A nanobody against the bacterial UPF0102 protein DCZ38_02115

A cysteine at the end of a helix, next to a glutamate, was the landmark of this site on the bacterial UPF0102 protein DCZ38_02115. Around it lay nonpolar side chains from neighboring strands and a loop bearing a lysine.

Target sequence: MLSSKQKIGKEIENLACAYLQQRGLRLIVANYPCKVGEVDLIMSDDQTLVFIEVRYRKNFNYGDGAATVDKNKQRRIIKAATYYLQECNLYDKVLCRFDIVAVSGVSKYELDWIKDAFWVKW

Starting nanobody: QVQLQESGGGLVQPGGSLRLSCAASGFTSSILVYRWYRQAPGEEREFVAFIISGSNITNYADSVKGRFTISRDNGKNTLYLQMNSLKPEDTAVYFCVAPARGQSDSWGQGTQVTVSS

Modelled complex:
């Protein structure tokens, strides 16, 4: 049984996934774990492999207005994405990008999809 | 475990076409990528094409690009390789391969394709 915190996080991820699917992305795997990190959603946009970080804030008026991911979190996401590419033997064989879906609110959620939110030298 | 079974090979004349099939069974939800490899007599195994599970993302060896098409049946665990404009150099045993999370690669038994006049 999931805790209340885990249920909220799951709901937010499901909402982000559905939002992206309605906009043409296809789900490959959710919550891809490895020992160095996790990728919330791995999806495809045509021929591009998209690694997605889903972020949740109860209110959107803290910090900067954009849903930014700090450099340490970016490194963990990149490491997990690299592990996925290696496990699939896809390194340097597929176009990739990193997106953020920022979700805010409490009972009525607002979603902001930030394409190419950060990038990495492969 | 994942089991793979190829079919659709045979004898065909140069310029002809064949469609190979690979039926996957077992723990297929763990499959990350589907691949076709081939091995000619006396040669090492050669990559042909891949498709990422759950997507339409594909890639091809230069030697087959434009002539071969990898695909999957939607919602089914069946992999296809459509081979057009076949050449004698395409003669080989063709294998489907399905790496799965946390497992060794699963290989099919292979299906023979022979391109000869």

All structures were computed, and each change in binding reflects a prediction model's assessment of the interface, not a measurement. Residues are numbered sequentially, without an antibody numbering scheme. Each variant was made from, and compared with, the best design so far, called the template.

In the starting model, the binder's CDR1 covered the end of the helix, with Leu32 and Val33 against target Cys88 and Arg35 hydrogen-bonded to the backbone of target Cys88 and Asn89. CDR2 lay over the strands and adjoining loops, while Arg101 of CDR3 reached target Tyr32, Pro33 and Glu87.

The first mutation, F50E, replaced a CDR2 phenylalanine that rested against target Leu90 and Lys93. It was predicted to improve binding greatly, and the variant became the template. Glu50 gave up the packing and formed a salt bridge with Lys93. That lysine now also lay near the binder's positively charged Arg35, so the carboxylate may have helped both by pairing with it and by offsetting the repulsion.

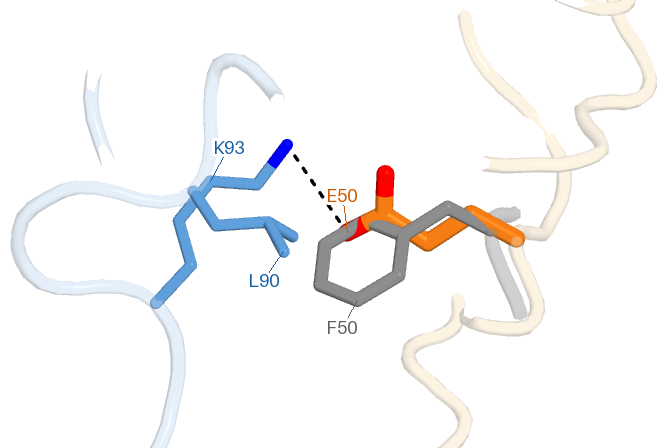
F50E beside target Leu90 and Lys93, with the old side chain in gray, the new one in orange and target residues in blue. Here and below, any dashes link polar atoms that lie close in one sampled model; the text goes by what most predictions agree on, which may be fewer bonds.

L32W+I52L+G54S+S55A altered the binder's Leu32, which touched target Glu87 and Cys88, Ile52 on target Leu90, Gly54 at the fringe of target Arg26 to Ile28, and Ser55 on Ile28. Predicted affinity was far lower. The nanobody could no longer be placed reliably, so its contacts were unknown. The bulky tryptophan may have fitted poorly against the helix, but no single mutation could be blamed.

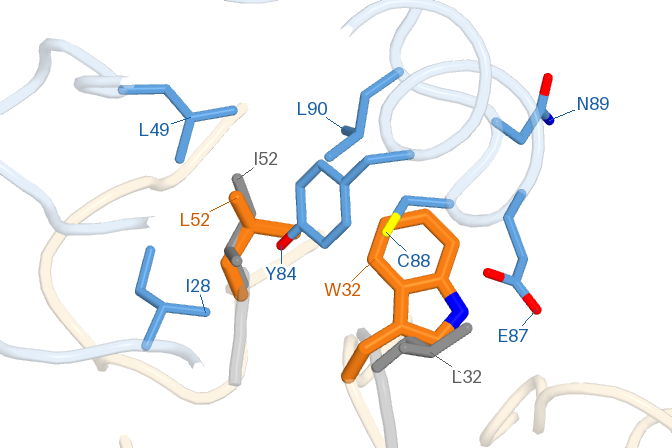
L32W and I52L, laid onto the template's pose, near target Ile28, Glu87, Cys88 and Leu90.

L32Q+G54R+I57D+T58S again changed Leu32 and Gly54, along with Ile57, which nestled among target Ser44, Gln47, Leu49 and Val94, and Thr58, which made a backbone hydrogen bond to Gln47. The combination was computed to be highly unfavorable and yielded no dependable binding geometry. One possible contributor was the cost of stripping water from an aspartate in a partly nonpolar niche.

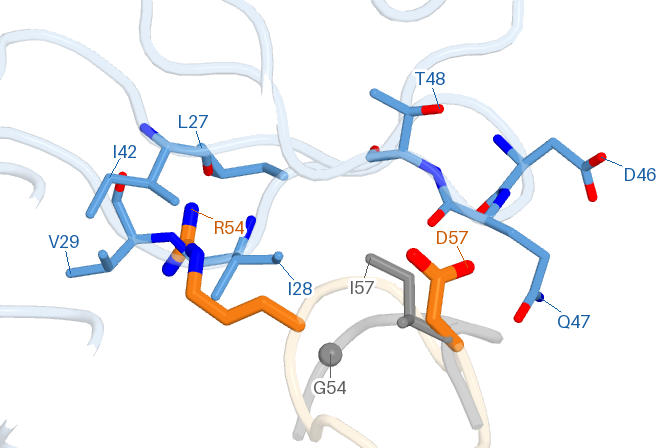
I57D and G54R, superimposed on the template's pose, with target Leu27, Ile28, Asp46 and Gln47.

P99K replaced a CDR3 proline that had no consistent contact with the target. The modelled interface improved, and Lys99 joined Glu50 in the template. The lysine lay along target Glu87 and formed a salt bridge with it, while the binder's Gly102 gained a backbone hydrogen bond to the same glutamate. Charge pairing probably helped, and removing the proline ring may also have let the loop settle against the helix.

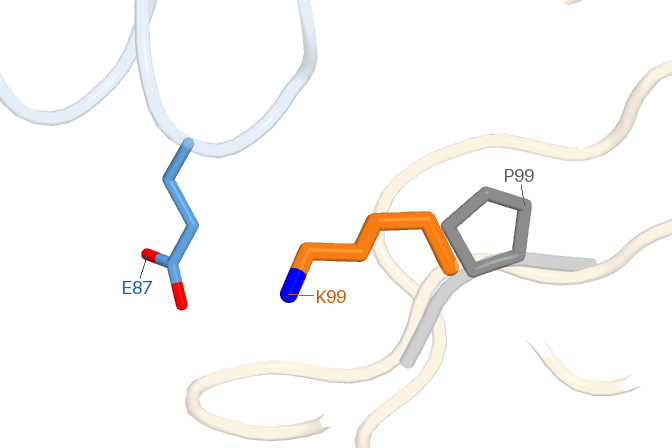
P99K next to target Glu87.

R101M put an uncharged methionine in place of the CDR3 arginine, which in this template leaned on target Tyr32. The mutation was predicted to be severely damaging. No trustworthy complex emerged, and the arginine's modest contact did not explain so large an effect in this background.

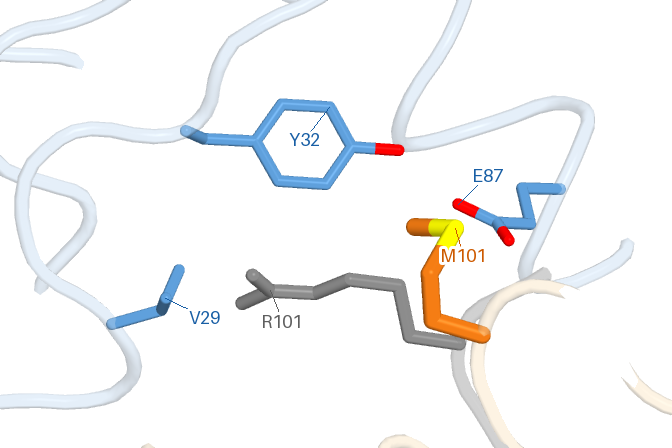
R101M, overlaid on the template's pose, near target Val29, Tyr32 and Glu87.

G54F added an aromatic ring at a CDR2 glycine that now made a backbone hydrogen bond to target Arg26. Predicted affinity fell sharply, and the binder's position became uncertain. The loop may have passed too close to the target strand to admit a ring, or may have needed a backbone conformation that glycine adopts most easily.

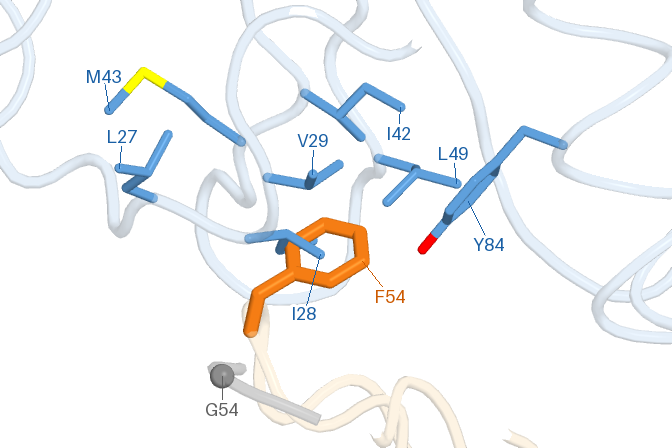
G54F, laid onto the template's pose, among target Leu27, Ile28, Val29 and Tyr84.

N56T changed a CDR2 asparagine joined to target Gln47 by a backbone hydrogen bond. It was predicted to impair binding greatly, leaving no well-defined complex. Threonine branches close to the main chain and might have disturbed this version of the loop, but it can make the same backbone bond, so the contacts offered no clear cause.

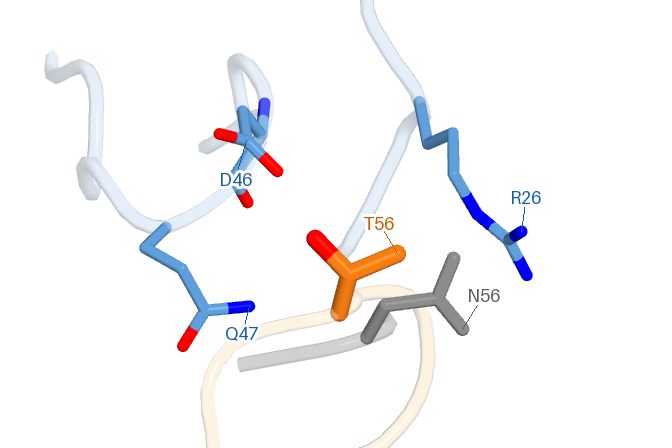
N56T, placed in the template's pose, beside target Arg26, Asp46 and Gln47.

L32S+R35D+S55V+I57V affected both CDR1 and CDR2. Leu32 had touched target Glu87 and Cys88, Arg35 the backbone of target Cys88 and Asn89, Ser55 target Ile28, and Ile57 target Ser44, Gln47 and Leu49. The modelled interface deteriorated drastically, and no new contacts could be assigned. Aspartate cannot donate hydrogen bonds to backbone carbonyls as arginine does, which made R35D a plausible, though unisolated, cause.

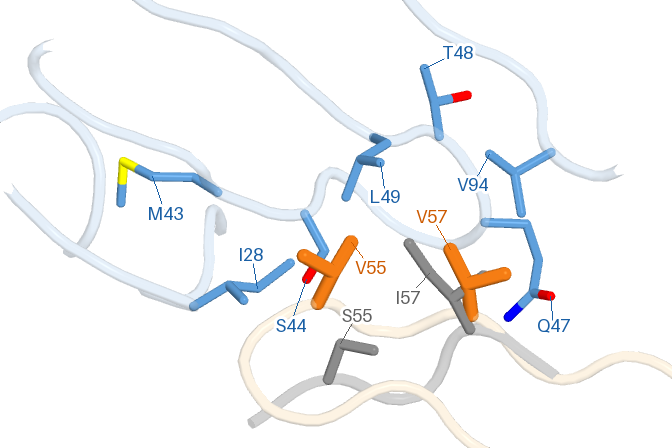
I57V and S55V, superimposed on the template's pose, with target Ile28, Ser44, Gln47 and Leu49.

S53A removed the hydroxyl from a CDR2 serine that only grazed target Ile28. It was predicted to be tolerated without real gain, so the template was kept. Ala53 remained just as peripheral, suggesting that the hydroxyl had contributed little.

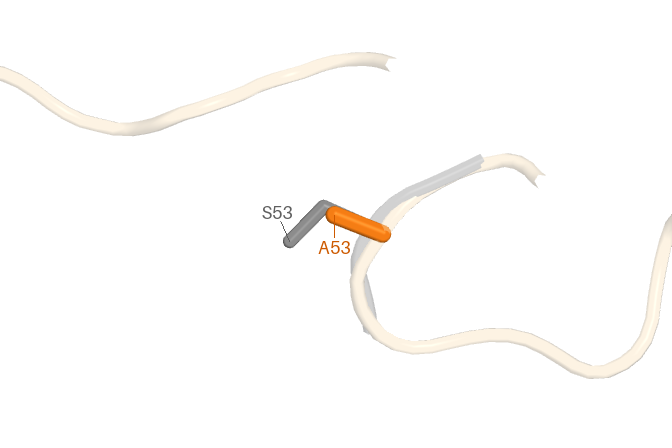
S53A, with no target residue near enough to be drawn.

I52V shortened a CDR2 side chain that spanned target Ile28 and Leu90. Predicted affinity was essentially unchanged, and the mutation was not carried forward. Val52 still met Ile28 but no longer packed against Leu90, a contact that was apparently dispensable at this position.

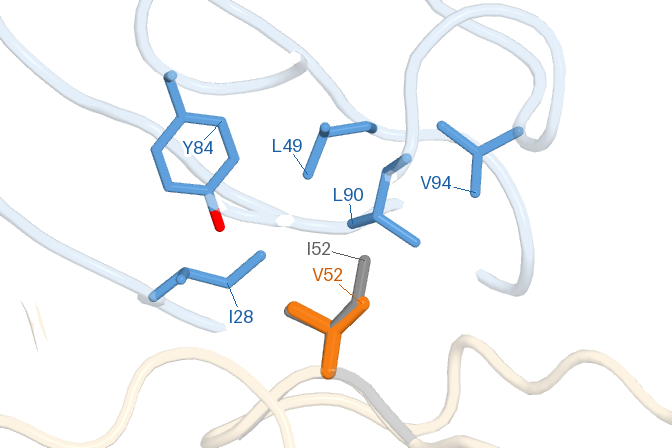
I52V among target Ile28, Leu49, Tyr84, Leu90 and Val94.

G54L placed an aliphatic side chain on the glycine whose backbone bonded to target Arg26. This was computed to be strongly unfavorable, and the nanobody found no convincing placement. Since leucine and phenylalanine fared alike, the likely problem was added bulk or lost backbone freedom rather than aromatic character.

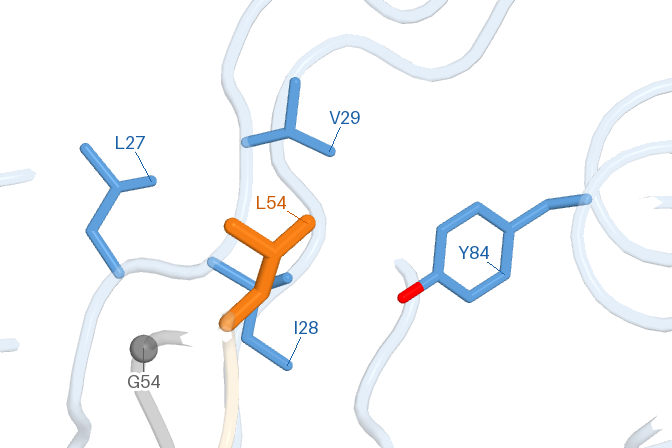
G54L, overlaid on the template's pose, near target Leu27, Ile28, Val29 and Tyr84.

S53D+I57Y+A100N+G102S changed Ser53 at the edge of target Ile28 and Ile57 in its niche by target Ser44, Gln47 and Leu49. In CDR3 it replaced Ala100, which brushed target Glu87, and Gly102, which bonded to it through the backbone. The variant was predicted to impair binding. Tyr57 lay instead on target Leu90 and Val94, while the binder's Ile52 reached target Leu49 and its Asn56 met target Arg26. Asp53 stayed marginal and Asn100 made no lasting contact. Ser102 hydrogen-bonded to Glu87, but the binder's Lys99 lost its salt bridge. Either the repacking or the broken charge pair could have been costly.

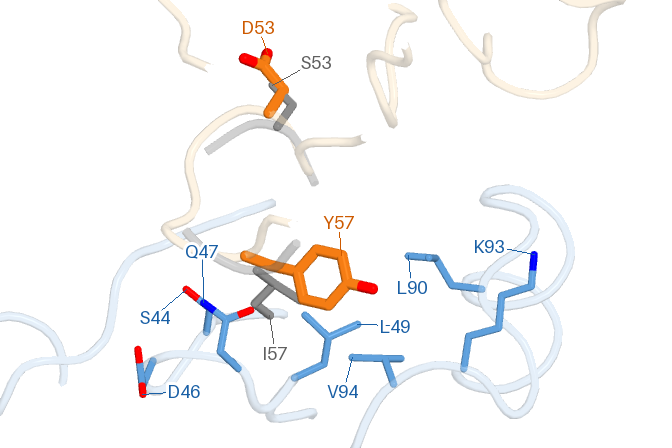
I57Y and S53D with target Ser44, Gln47, Leu49, Leu90 and Val94.

I57Y alone replaced the isoleucine seated against target Ser44, Gln47 and Leu49. Predicted affinity was again lower than the template's. The tyrosine once more moved onto target Leu90 and Val94, and the binder's Ile52 picked up Leu49. This mutation was thus sufficient for a loss, probably because the ring did not fit the niche and its alternative contacts did not compensate.

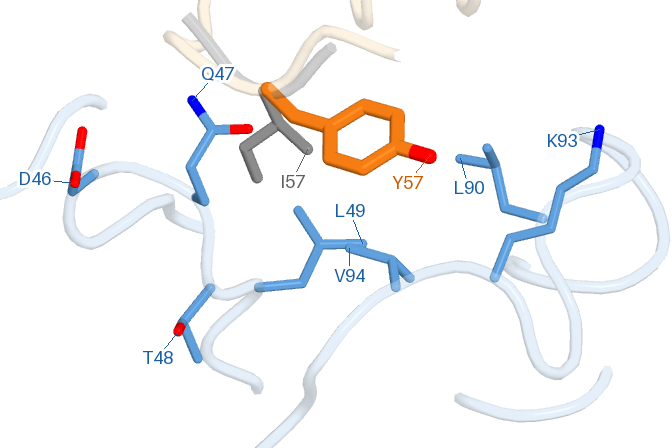
I57Y near target Gln47, Leu49, Leu90 and Val94.

I57V trimmed a carbon from the same isoleucine in the same niche. The modelled interface deteriorated. Val57 kept target Gln47 but lost Ser44 and Leu49, even as the binder's Ile52 gained Leu49 and its Arg101 bonded to the backbone of target Pro33. Valine seemed too short for a space in which tyrosine had seemed too large.

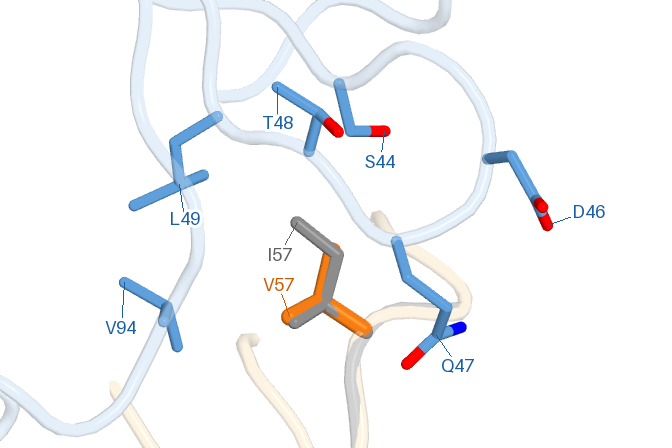
I57V facing target Ser44, Gln47, Leu49 and Val94.

L32Y enlarged the CDR1 leucine lying against target Glu87 and Cys88. It was predicted to be highly damaging. Tyr32 touched a broader patch, target Val29, Tyr32, Tyr84 and Cys88, and the binder's Ile52 and Ile57 gained target Cys88 and Leu90, respectively. However, the binder's Arg35 switched its hydrogen bond from the backbone of Cys88 to that of Glu87 and parted from target Lys93, which also lost its salt bridge to binder Glu50. The ring appeared to gain its packing by pushing polar partners out of register.

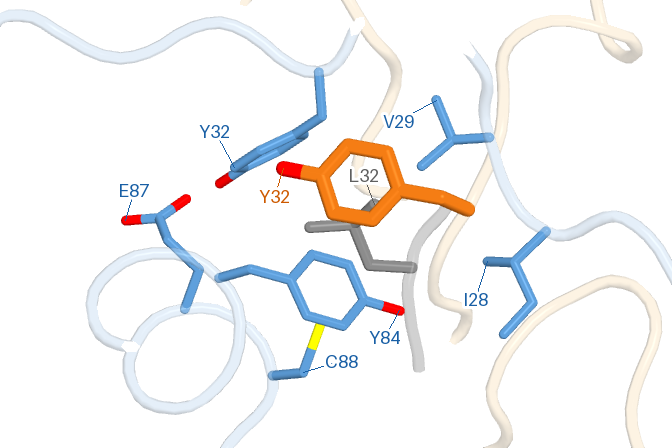
L32Y among target Val29, Tyr32, Tyr84, Glu87 and Cys88.

E50F+S53A+N56T+R101M restored phenylalanine where Glu50 had paired with target Lys93. It also changed Ser53 near target Ile28, Asn56 bonded to target Gln47, and Arg101 on target Tyr32. The combination was predicted to be advantageous and became the template. Phe50 again lay on target Leu90 and Lys93, Ala53 stayed peripheral, Thr56 preserved the backbone bond, and Met101 covered target Tyr32 and Pro33.

The single mutations had not foretold this result: N56T and R101M had each been very unfavorable, S53A had been neutral, and removing Phe50 had once brought a large gain. Nonpolar packing at positions 50 and 101 may have been mutually supportive, but the contacts did not explain the reversal, and the credit belonged to the set as a whole.

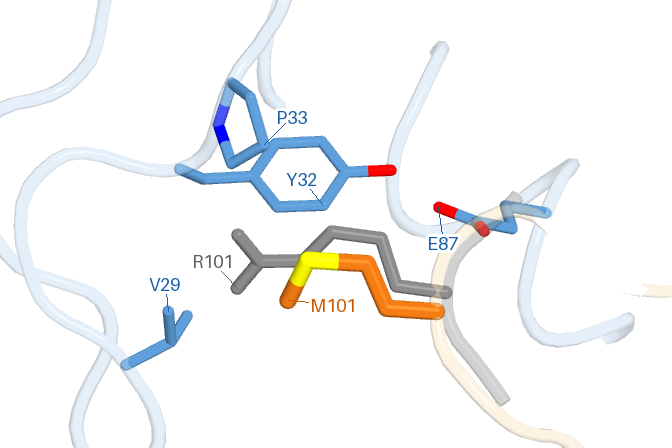
R101M beside target Val29, Tyr32, Pro33 and Glu87.

I57T introduced a smaller, polar residue where the new template's isoleucine still met target Ser44, Gln47 and Leu49. Predicted affinity was much lower, and the model settled on no reliable arrangement. Threonine probably combined the short reach of valine with the penalty of a hydroxyl beside the target's leucine.

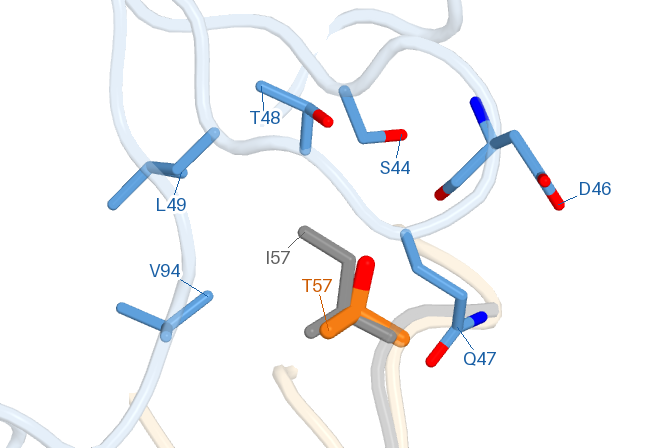
I57T, laid onto the template's pose, with target Ser44, Gln47, Leu49 and Val94.

T56I put a larger, nonpolar side chain at the position that bonded through its backbone to target Gln47. The mutation was computed to be about neutral, and Thr56 was retained. Ile56 kept the bond and added packing against target Asp46, which presumably offered little to a hydrocarbon side chain.

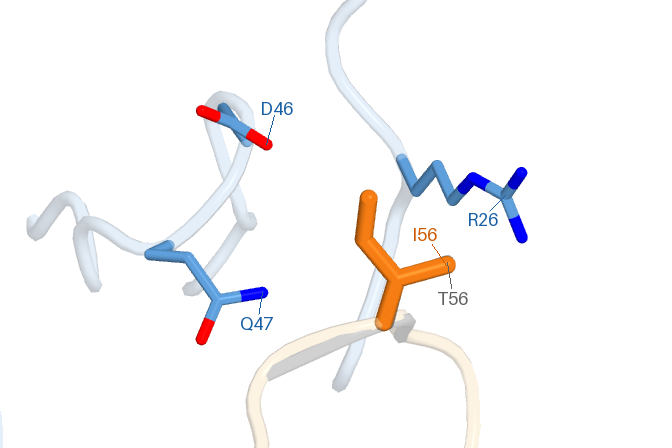
T56I near target Arg26, Asp46 and Gln47.

The best design overall was therefore the template produced by E50F+S53A+N56T+R101M. With position 50 back at phenylalanine, it differed from the start by S53A+N56T+P99K+R101M. Its interface was modelled with confidence, and its predicted binding was far better than that of the starting nanobody.

Final sequence: QVQLQESGGGLVQPGGSLRLSCAASGFTSSILVYRWYRQAPGEEREFVAFIIAGSTITNYADSVKGRFTISRDNGKNTLYLQMNSLKPEDTAVYFCVAKAMGQSDSWGQGTQVTVSS

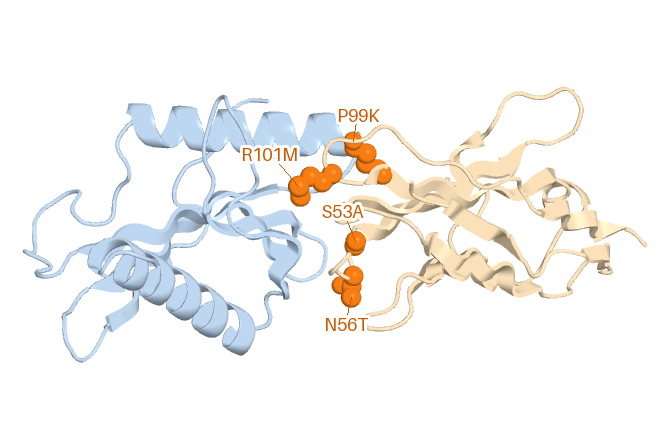
The whole final complex, with the target in pale blue, the binder in pale orange and the side chains that differ from the start as orange spheres.

Taken together, the predictions favored a binder that held both the end of the target helix and the neighboring strands. At the helix, they favored leucine at binder position 32 and lysine at 99 to pair with target Glu87, supported by the backbone of binder Gly102. The binder's Val33 and Arg35 engaged target Cys88, although neither was varied alone. On the strands, the clearest preference was for isoleucine at 57, fitted against target Ser44, Gln47 and Leu49, with glycine at 54 and either isoleucine or valine at 52 over target Ile28. Backbone hydrogen bonds from positions 56 and 58 to Gln47, and a bond from binder Asn59 to the backbone of target Lys93, completed this side.

Other preferences depended on context. Glutamate at 50 was favored alongside Asn56 and Arg101, whereas the best model combined Phe50 on target Leu90 and Lys93 with Ala53, Thr56, and Met101 on target Tyr32 and Pro33, a set best kept together. The predictions argued against a large aromatic residue at 32, bulk at 54, and a shorter, polar or aromatic replacement at 57, even where such a change created new contacts.